The starting design was a nanobody set against the strands of large ribosomal subunit protein bL21, with CDR2 and CDR3 making most of the contacts. Every structure and outcome here was computed, with no measured affinity behind it.

Target sequence: MYAVIQSGGKQHRVVEGETLKVELLKAETGSTITFDDVLMVVSGESVQIGAPVVAGAKVTAEVVGHGRHDKIRIIKMRRRKHYRKQQGHRQWFTELKITGISG

Starting nanobody: EVQVVESGGGLVQPGGSLRLSCAASGFDPTFDPGPMGWYRQAPGNQHERVAIIVDGGTINYPDSVKGRFTISRDNAKNTGYLQMNSLKSEDTAVYYCATAFFDRWGYYLTYWGQGTQVTVSS

Residues are numbered sequentially along each chain, not by an antibody scheme. In CDR3, Gly106 and Tyr108 paired their backbones with target Arg13 and Gln11. Tyr108 also lay against target Val4 and Met40, Phe102 against Tyr2 and Arg13, and Asp32 of CDR1 formed a salt bridge with that arginine. CDR2 covered the target's stretch from Val42 to Ile49, while its Asp55 hydrogen-bonded to target Tyr2.

## Variant 1: position 106

The substitution p.Gly106Asn scored far above the start and was carried forward. Glycine had offered target Arg13 only a backbone hydrogen bond. Asparagine kept it and added packing and another hydrogen bond to the arginine, which probably outweighed the loss of a bond between binder Asn60 and the backbone of target Val47.

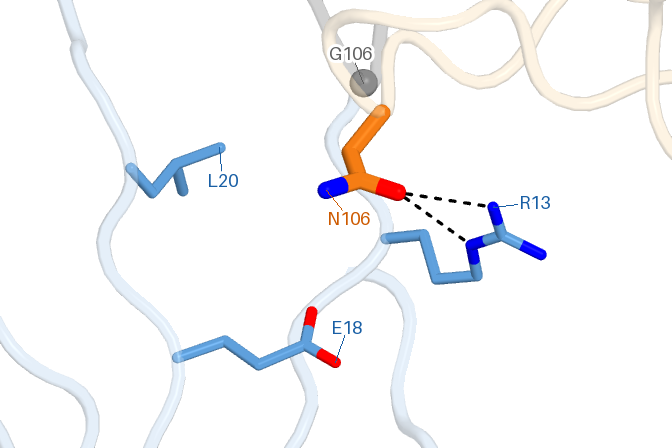
The site of p.Gly106Asn, with the old residue in gray, the new side chain in orange, and target Arg13, Glu18 and Leu20 in blue. Here and below, any dashes link polar atoms that lie close in one sampled model; the text follows the consensus of the predictions, so the two can differ.

## Variant 2: positions 32 and 106

Together, p.Asp32Thr/p.Asn106Asp scored far below the best design so far. Both original residues had engaged target Arg13, and the variant could not be placed reliably. Threonine cannot form the salt bridge that Asp32 had made, but neither substitution could be blamed alone.

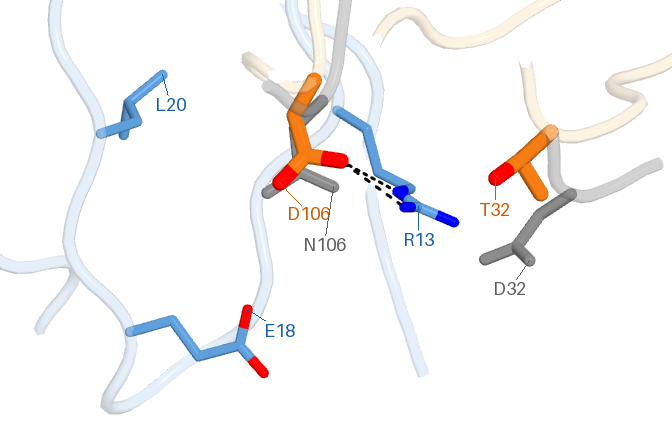
The substitutions p.Asp32Thr/p.Asn106Asp with target Arg13, Glu18 and Leu20.

## Variant 3: position 55

In CDR2, p.Asp55Glu was predicted to improve binding and was kept. By this stage Asp55 had no consistent contact with the target. Glutamate, one carbon longer, hydrogen-bonded to target Tyr2 and rested against it, suggesting that reach mattered. Binder Asn60 also regained its bond to target Val47.

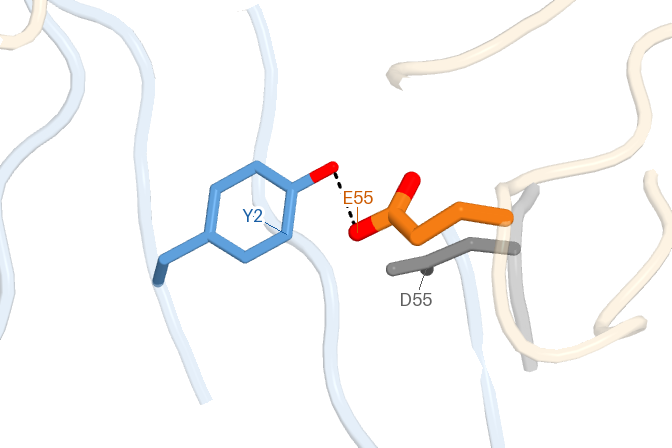
The substitution p.Asp55Glu beside target Tyr2.

## Variant 4: position 102

With p.Phe102Leu, the nanobody scored far below the best design so far. The CDR3 phenylalanine had spanned target Tyr2, Val4 and Arg13, whereas the leucine variant had no dependable pose. Leucine is hydrophobic too, so the broad, flat ring may be what this patch needed.

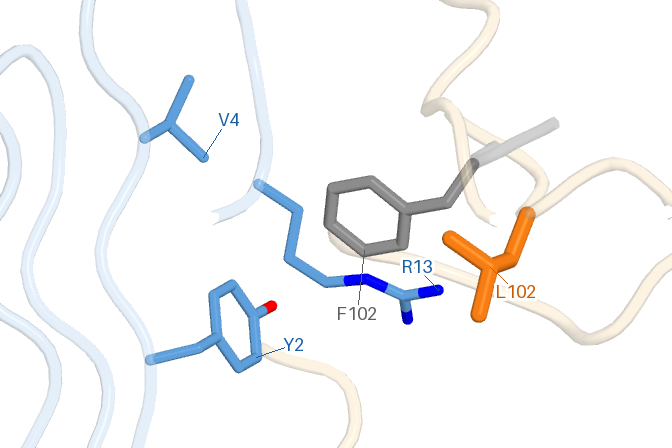
The p.Phe102Leu variant laid onto the earlier pose, with target Tyr2, Val4 and Arg13.

## Variant 5: positions 107 and 110

The CDR3 pair p.Tyr107Val/p.Thr110Val scored above the best design so far and replaced it. Tyr107 had touched target Lys10 and His12, while valine kept only Lys10. Position 110 made no lasting contact before or after. These contacts did not explain the gain, and neither substitution was tested alone.

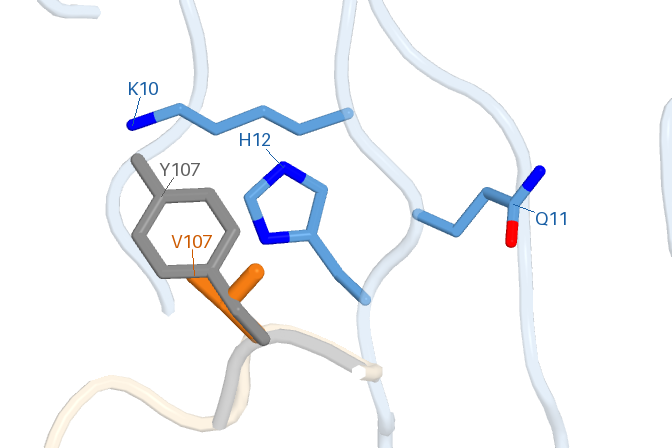
The substitution p.Tyr107Val with target Lys10, Gln11 and His12.

## Variant 6: positions 32 and 59

Combining p.Asp32Asn/p.Ile59Arg was predicted to impair binding. Neutral Asn32 lost the salt bridge to target Arg13, while position 59 in CDR2 only grazed target Val47 with either side chain. The missing charge was a plausible cause, though the new arginine could also have contributed.

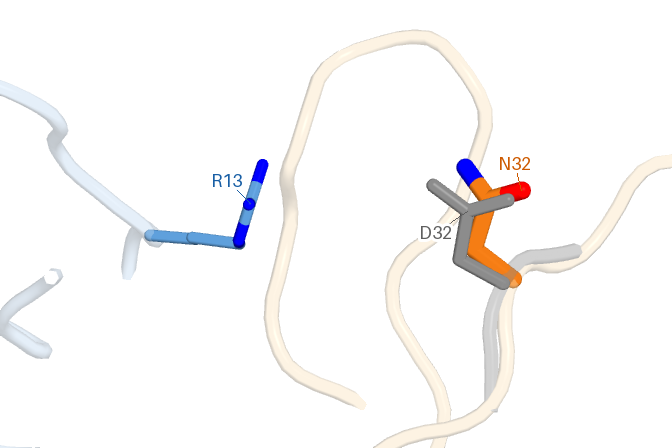
The substitution p.Asp32Asn near target Arg13.

## Variant 7: position 54

Next, p.Val54Asn scored far below the best design so far. This CDR2 valine had nestled against target Val42 and Val47, and with asparagine no trustworthy placement emerged. A polar amide would probably be a poor partner for two side chains that offer no hydrogen bonds.

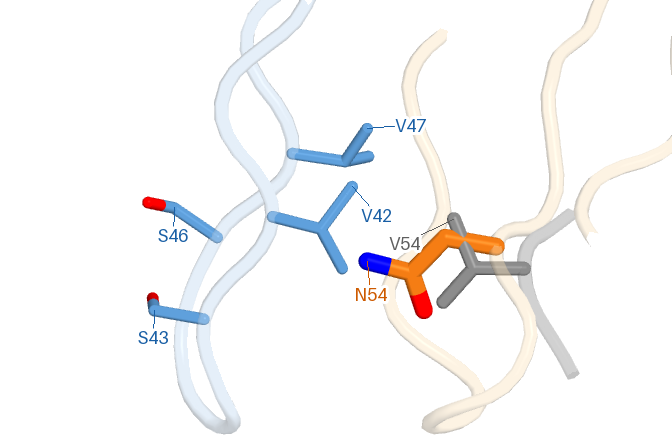
The p.Val54Asn variant laid onto the earlier pose, with target Val42, Ser43, Ser46 and Val47.

## Variant 8: position 32

The substitution p.Asp32Glu left predicted binding about unchanged and was not adopted. Glutamate preserved the salt bridge to target Arg13, suggesting that negative charge mattered more here than side-chain length.

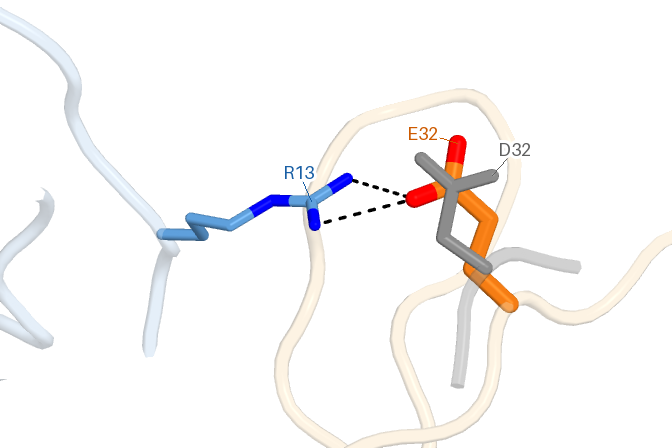
The substitution p.Asp32Glu beside target Arg13.

## Variant 9: position 108

In CDR3, p.Tyr108Asn was predicted to impair binding severely. Asparagine retained the backbone pairing and packing with target Gln11 and even added a hydrogen bond to it, but no longer reached target Val4 or Met40. The extra bond apparently could not make up for that hydrophobic contact.

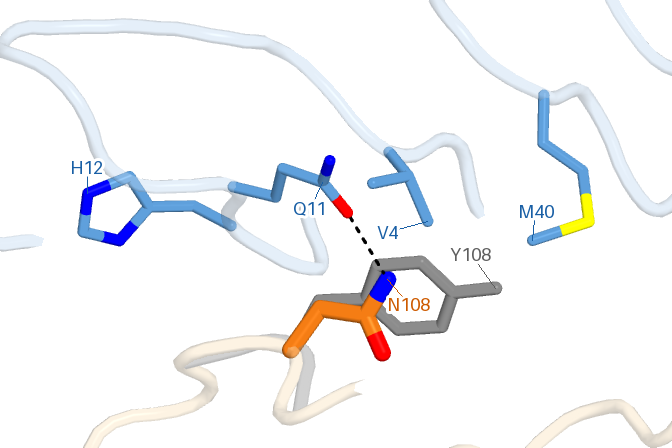
The substitution p.Tyr108Asn with target Val4, Gln11, His12 and Met40.

## Variant 10: position 108

At the same site, p.Tyr108His scored below the best design so far. Histidine engaged target Gln11 as asparagine had, but held on to Val4, losing only Met40. Its smaller ring seemed to do part of tyrosine's job, which would fit the milder setback.

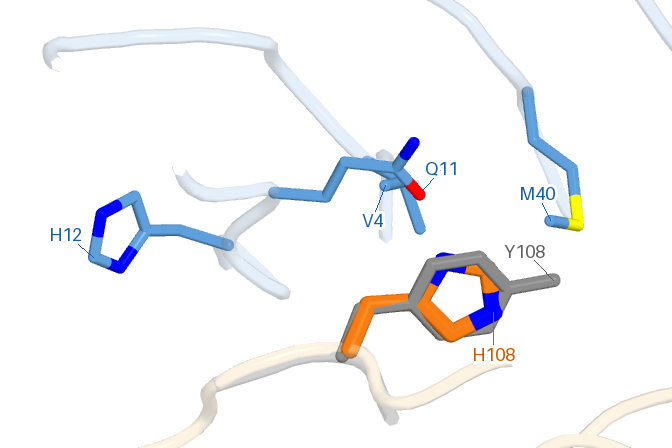
The substitution p.Tyr108His with target Val4, Gln11, His12 and Met40.

## Variant 11: position 58

The CDR2 variant p.Thr58Tyr scored far below the best design so far. Both residues hydrogen-bonded to the backbone of target Gly44, but packing shifted from Ser46 in the target's strand to Gly44 and Glu45 in its loop. The ring may have been too bulky for this turn, although the contacts hardly explained so large a drop.

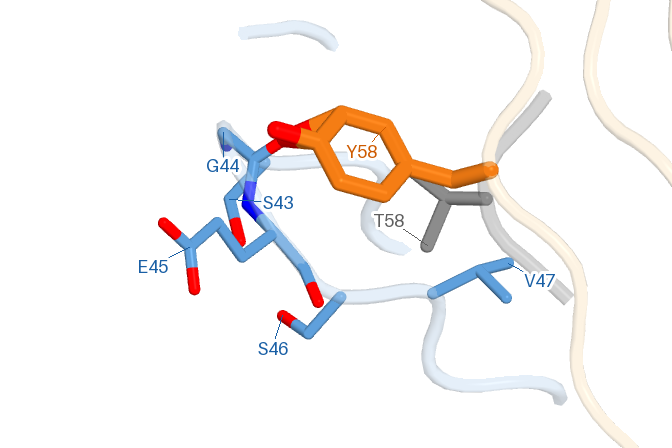
The substitution p.Thr58Tyr alongside target Ser43 through Val47.

## Variant 12: positions 60 and 106

The pair p.Asn60Leu/p.Asn106His was predicted to impair binding. Leucine, with no polar group on its side chain, gave up the hydrogen bond to the backbone of target Val47 and merely brushed Val47 and Ile49. His106 kept the same kinds of contact with target Arg13. That pointed toward position 60, without isolating it.

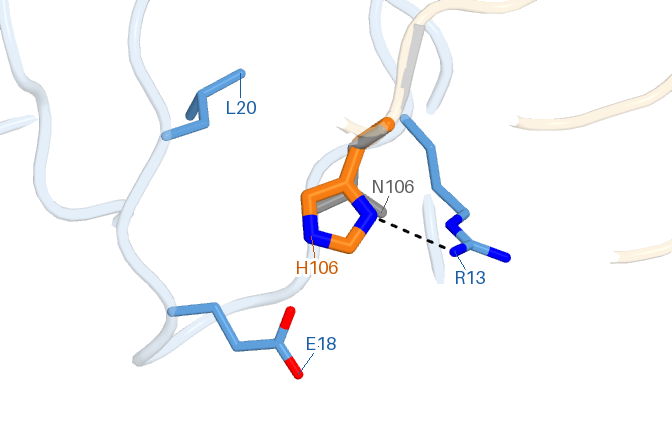
The substitution p.Asn106His with target Arg13, Glu18 and Leu20.

## Variant 13: positions 58 and 108

Carrying p.Thr58Ile/p.Tyr108Ser, the nanobody scored far below the best design so far, and its position on the target was uncertain. Isoleucine lacks the hydroxyl that probably bonded to target Gly44, and serine lacks the ring that had covered target Val4 and Met40. Either loss, or both, could have been responsible.

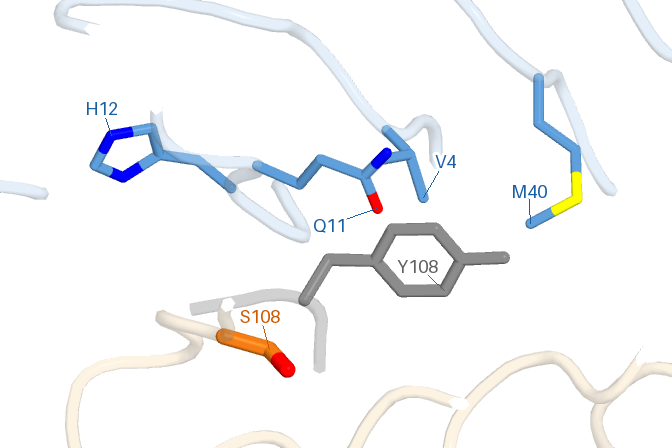
The substitution p.Tyr108Ser with target Val4, Gln11, His12 and Met40.

## Variant 14: positions 102 and 108

Jointly, p.Phe102Tyr/p.Tyr108Gln scored below the best design so far. Tyr102 kept its packing and added a hydrogen bond to target Tyr2. Gln108 added one to target Gln11 and still reached Val4, but lost Met40. More hydrogen bonds did not make a better design, though the two effects were entangled.

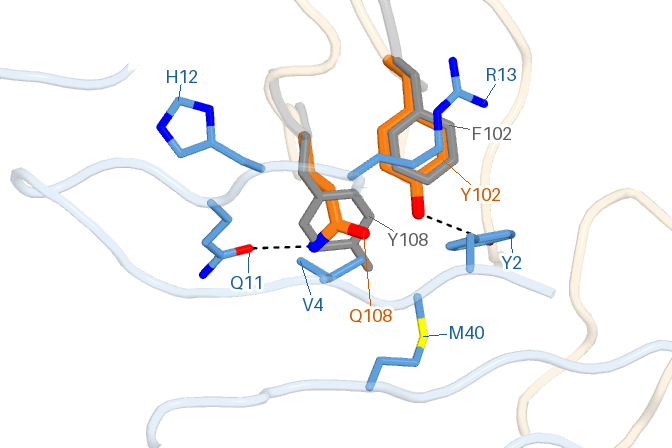
The substitutions p.Phe102Tyr/p.Tyr108Gln with target Tyr2, Val4, Gln11, His12, Arg13 and Met40.

## Variant 15: position 102

On its own, p.Phe102Tyr was predicted to impair binding. The ring still lay against target Tyr2, Val4 and Arg13, and again gained a hydrogen bond to Tyr2. No lost contact accounted for the result; perhaps stripping water from the hydroxyl cost more than the bond returned.

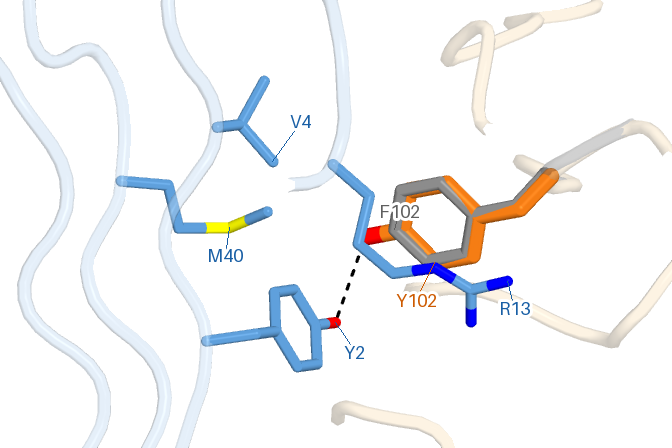
The substitution p.Phe102Tyr with target Tyr2, Val4, Arg13 and Met40.

## Variant 16: position 52

In CDR2, p.Ile52Tyr scored below the best design so far. Isoleucine had rested on target Ile49 alone, whereas tyrosine also reached Met40 and Val47. The wider contact did not explain the decline, though a compact aliphatic side chain may simply have fitted better.

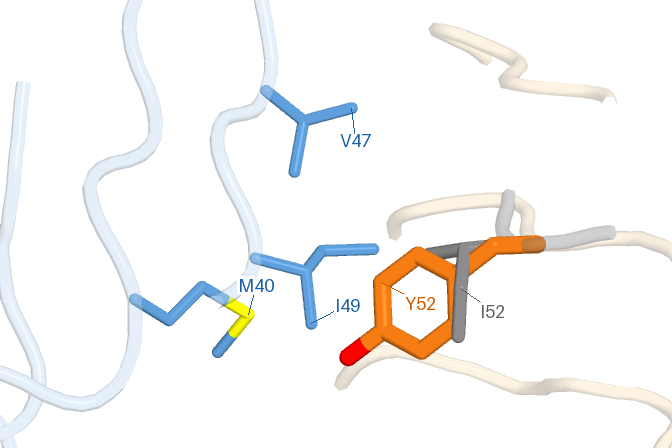
The substitution p.Ile52Tyr with target Met40, Val47 and Ile49.

## Variant 17: position 60

The single substitution p.Asn60His was predicted to impair binding. Histidine only skimmed target Val47 and lost the bond to its backbone, while binder Val107 came away from target Lys10. Since leucine had also missed that bond, asparagine's length and geometry probably suited the strand edge.

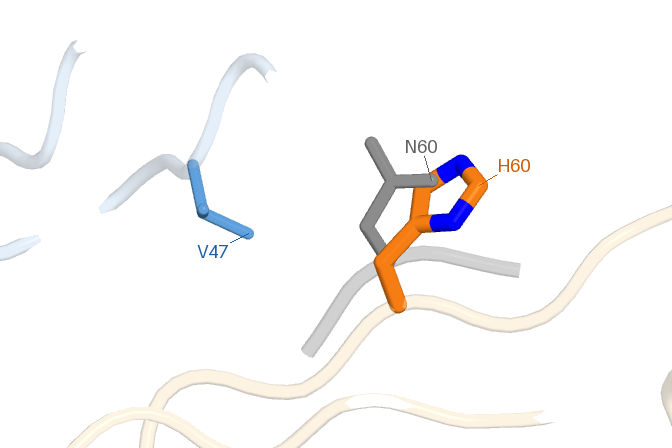
The substitution p.Asn60His beside target Val47.

## Variant 18: position 106

With p.Asn106Met, the design scored far below the best design so far. Methionine kept the backbone pairing and packing with target Arg13 but lacked the additional hydrogen bond, and binder Val107 again lost target Lys10. Asparagine and histidine had both made that bond, suggesting that packing alone was not enough here.

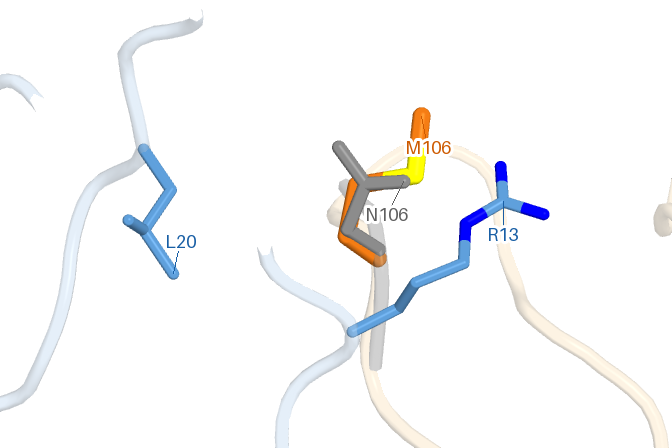
The substitution p.Asn106Met with target Arg13 and Leu20.

## The final design and the target's preferences

The overall best was variant 5, which carried p.Asp55Glu/p.Gly106Asn/p.Tyr107Val/p.Thr110Val. It scored far above the start, and its interface was predicted with confidence.

Final nanobody: EVQVVESGGGLVQPGGSLRLSCAASGFDPTFDPGPMGWYRQAPGNQHERVAIIVEGGTINYPDSVKGRFTISRDNAKNTGYLQMNSLKSEDTAVYYCATAFFDRWNVYLVYWGQGTQVTVSS

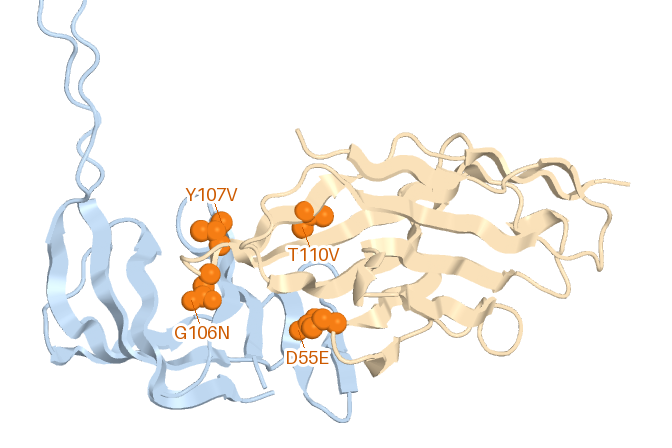
The whole final complex, with the target in pale blue, the binder in pale orange, and side chains that differ from the start as orange spheres.

The predictions favored a CDR3 that paired its backbone with target Gln11 and Arg13 and laid aromatic rings over the neighboring surface: phenylalanine at 102 against target Tyr2, Val4 and Arg13, and tyrosine at 108 reaching both Val4 and Met40. Around target Arg13, they favored an acid of either length at binder position 32 and a hydrogen-bonding asparagine at 106. The valines at 107 and 110 were supported only as a pair.

In CDR2, they favored compact hydrophobic residues, Ile52 and Val54, against target Ile49, Val42 and Val47. Beside these, glutamate at 55 reached target Tyr2, and small polar Thr58 and Asn60 bonded to the target backbone at Gly44 and Val47. Binder Pro35 and framework Arg49 touched target Met40 and Ile49, respectively, but were never varied.

The predictions argued against shrinking either aromatic ring, adding polarity at 54 or 102, placing bulky rings at 52 or 58, and giving up the hydrogen bonds at 60 and 106 or, probably, the charge at 32. New hydrogen bonds were no substitute for the hydrophobic packing already in place.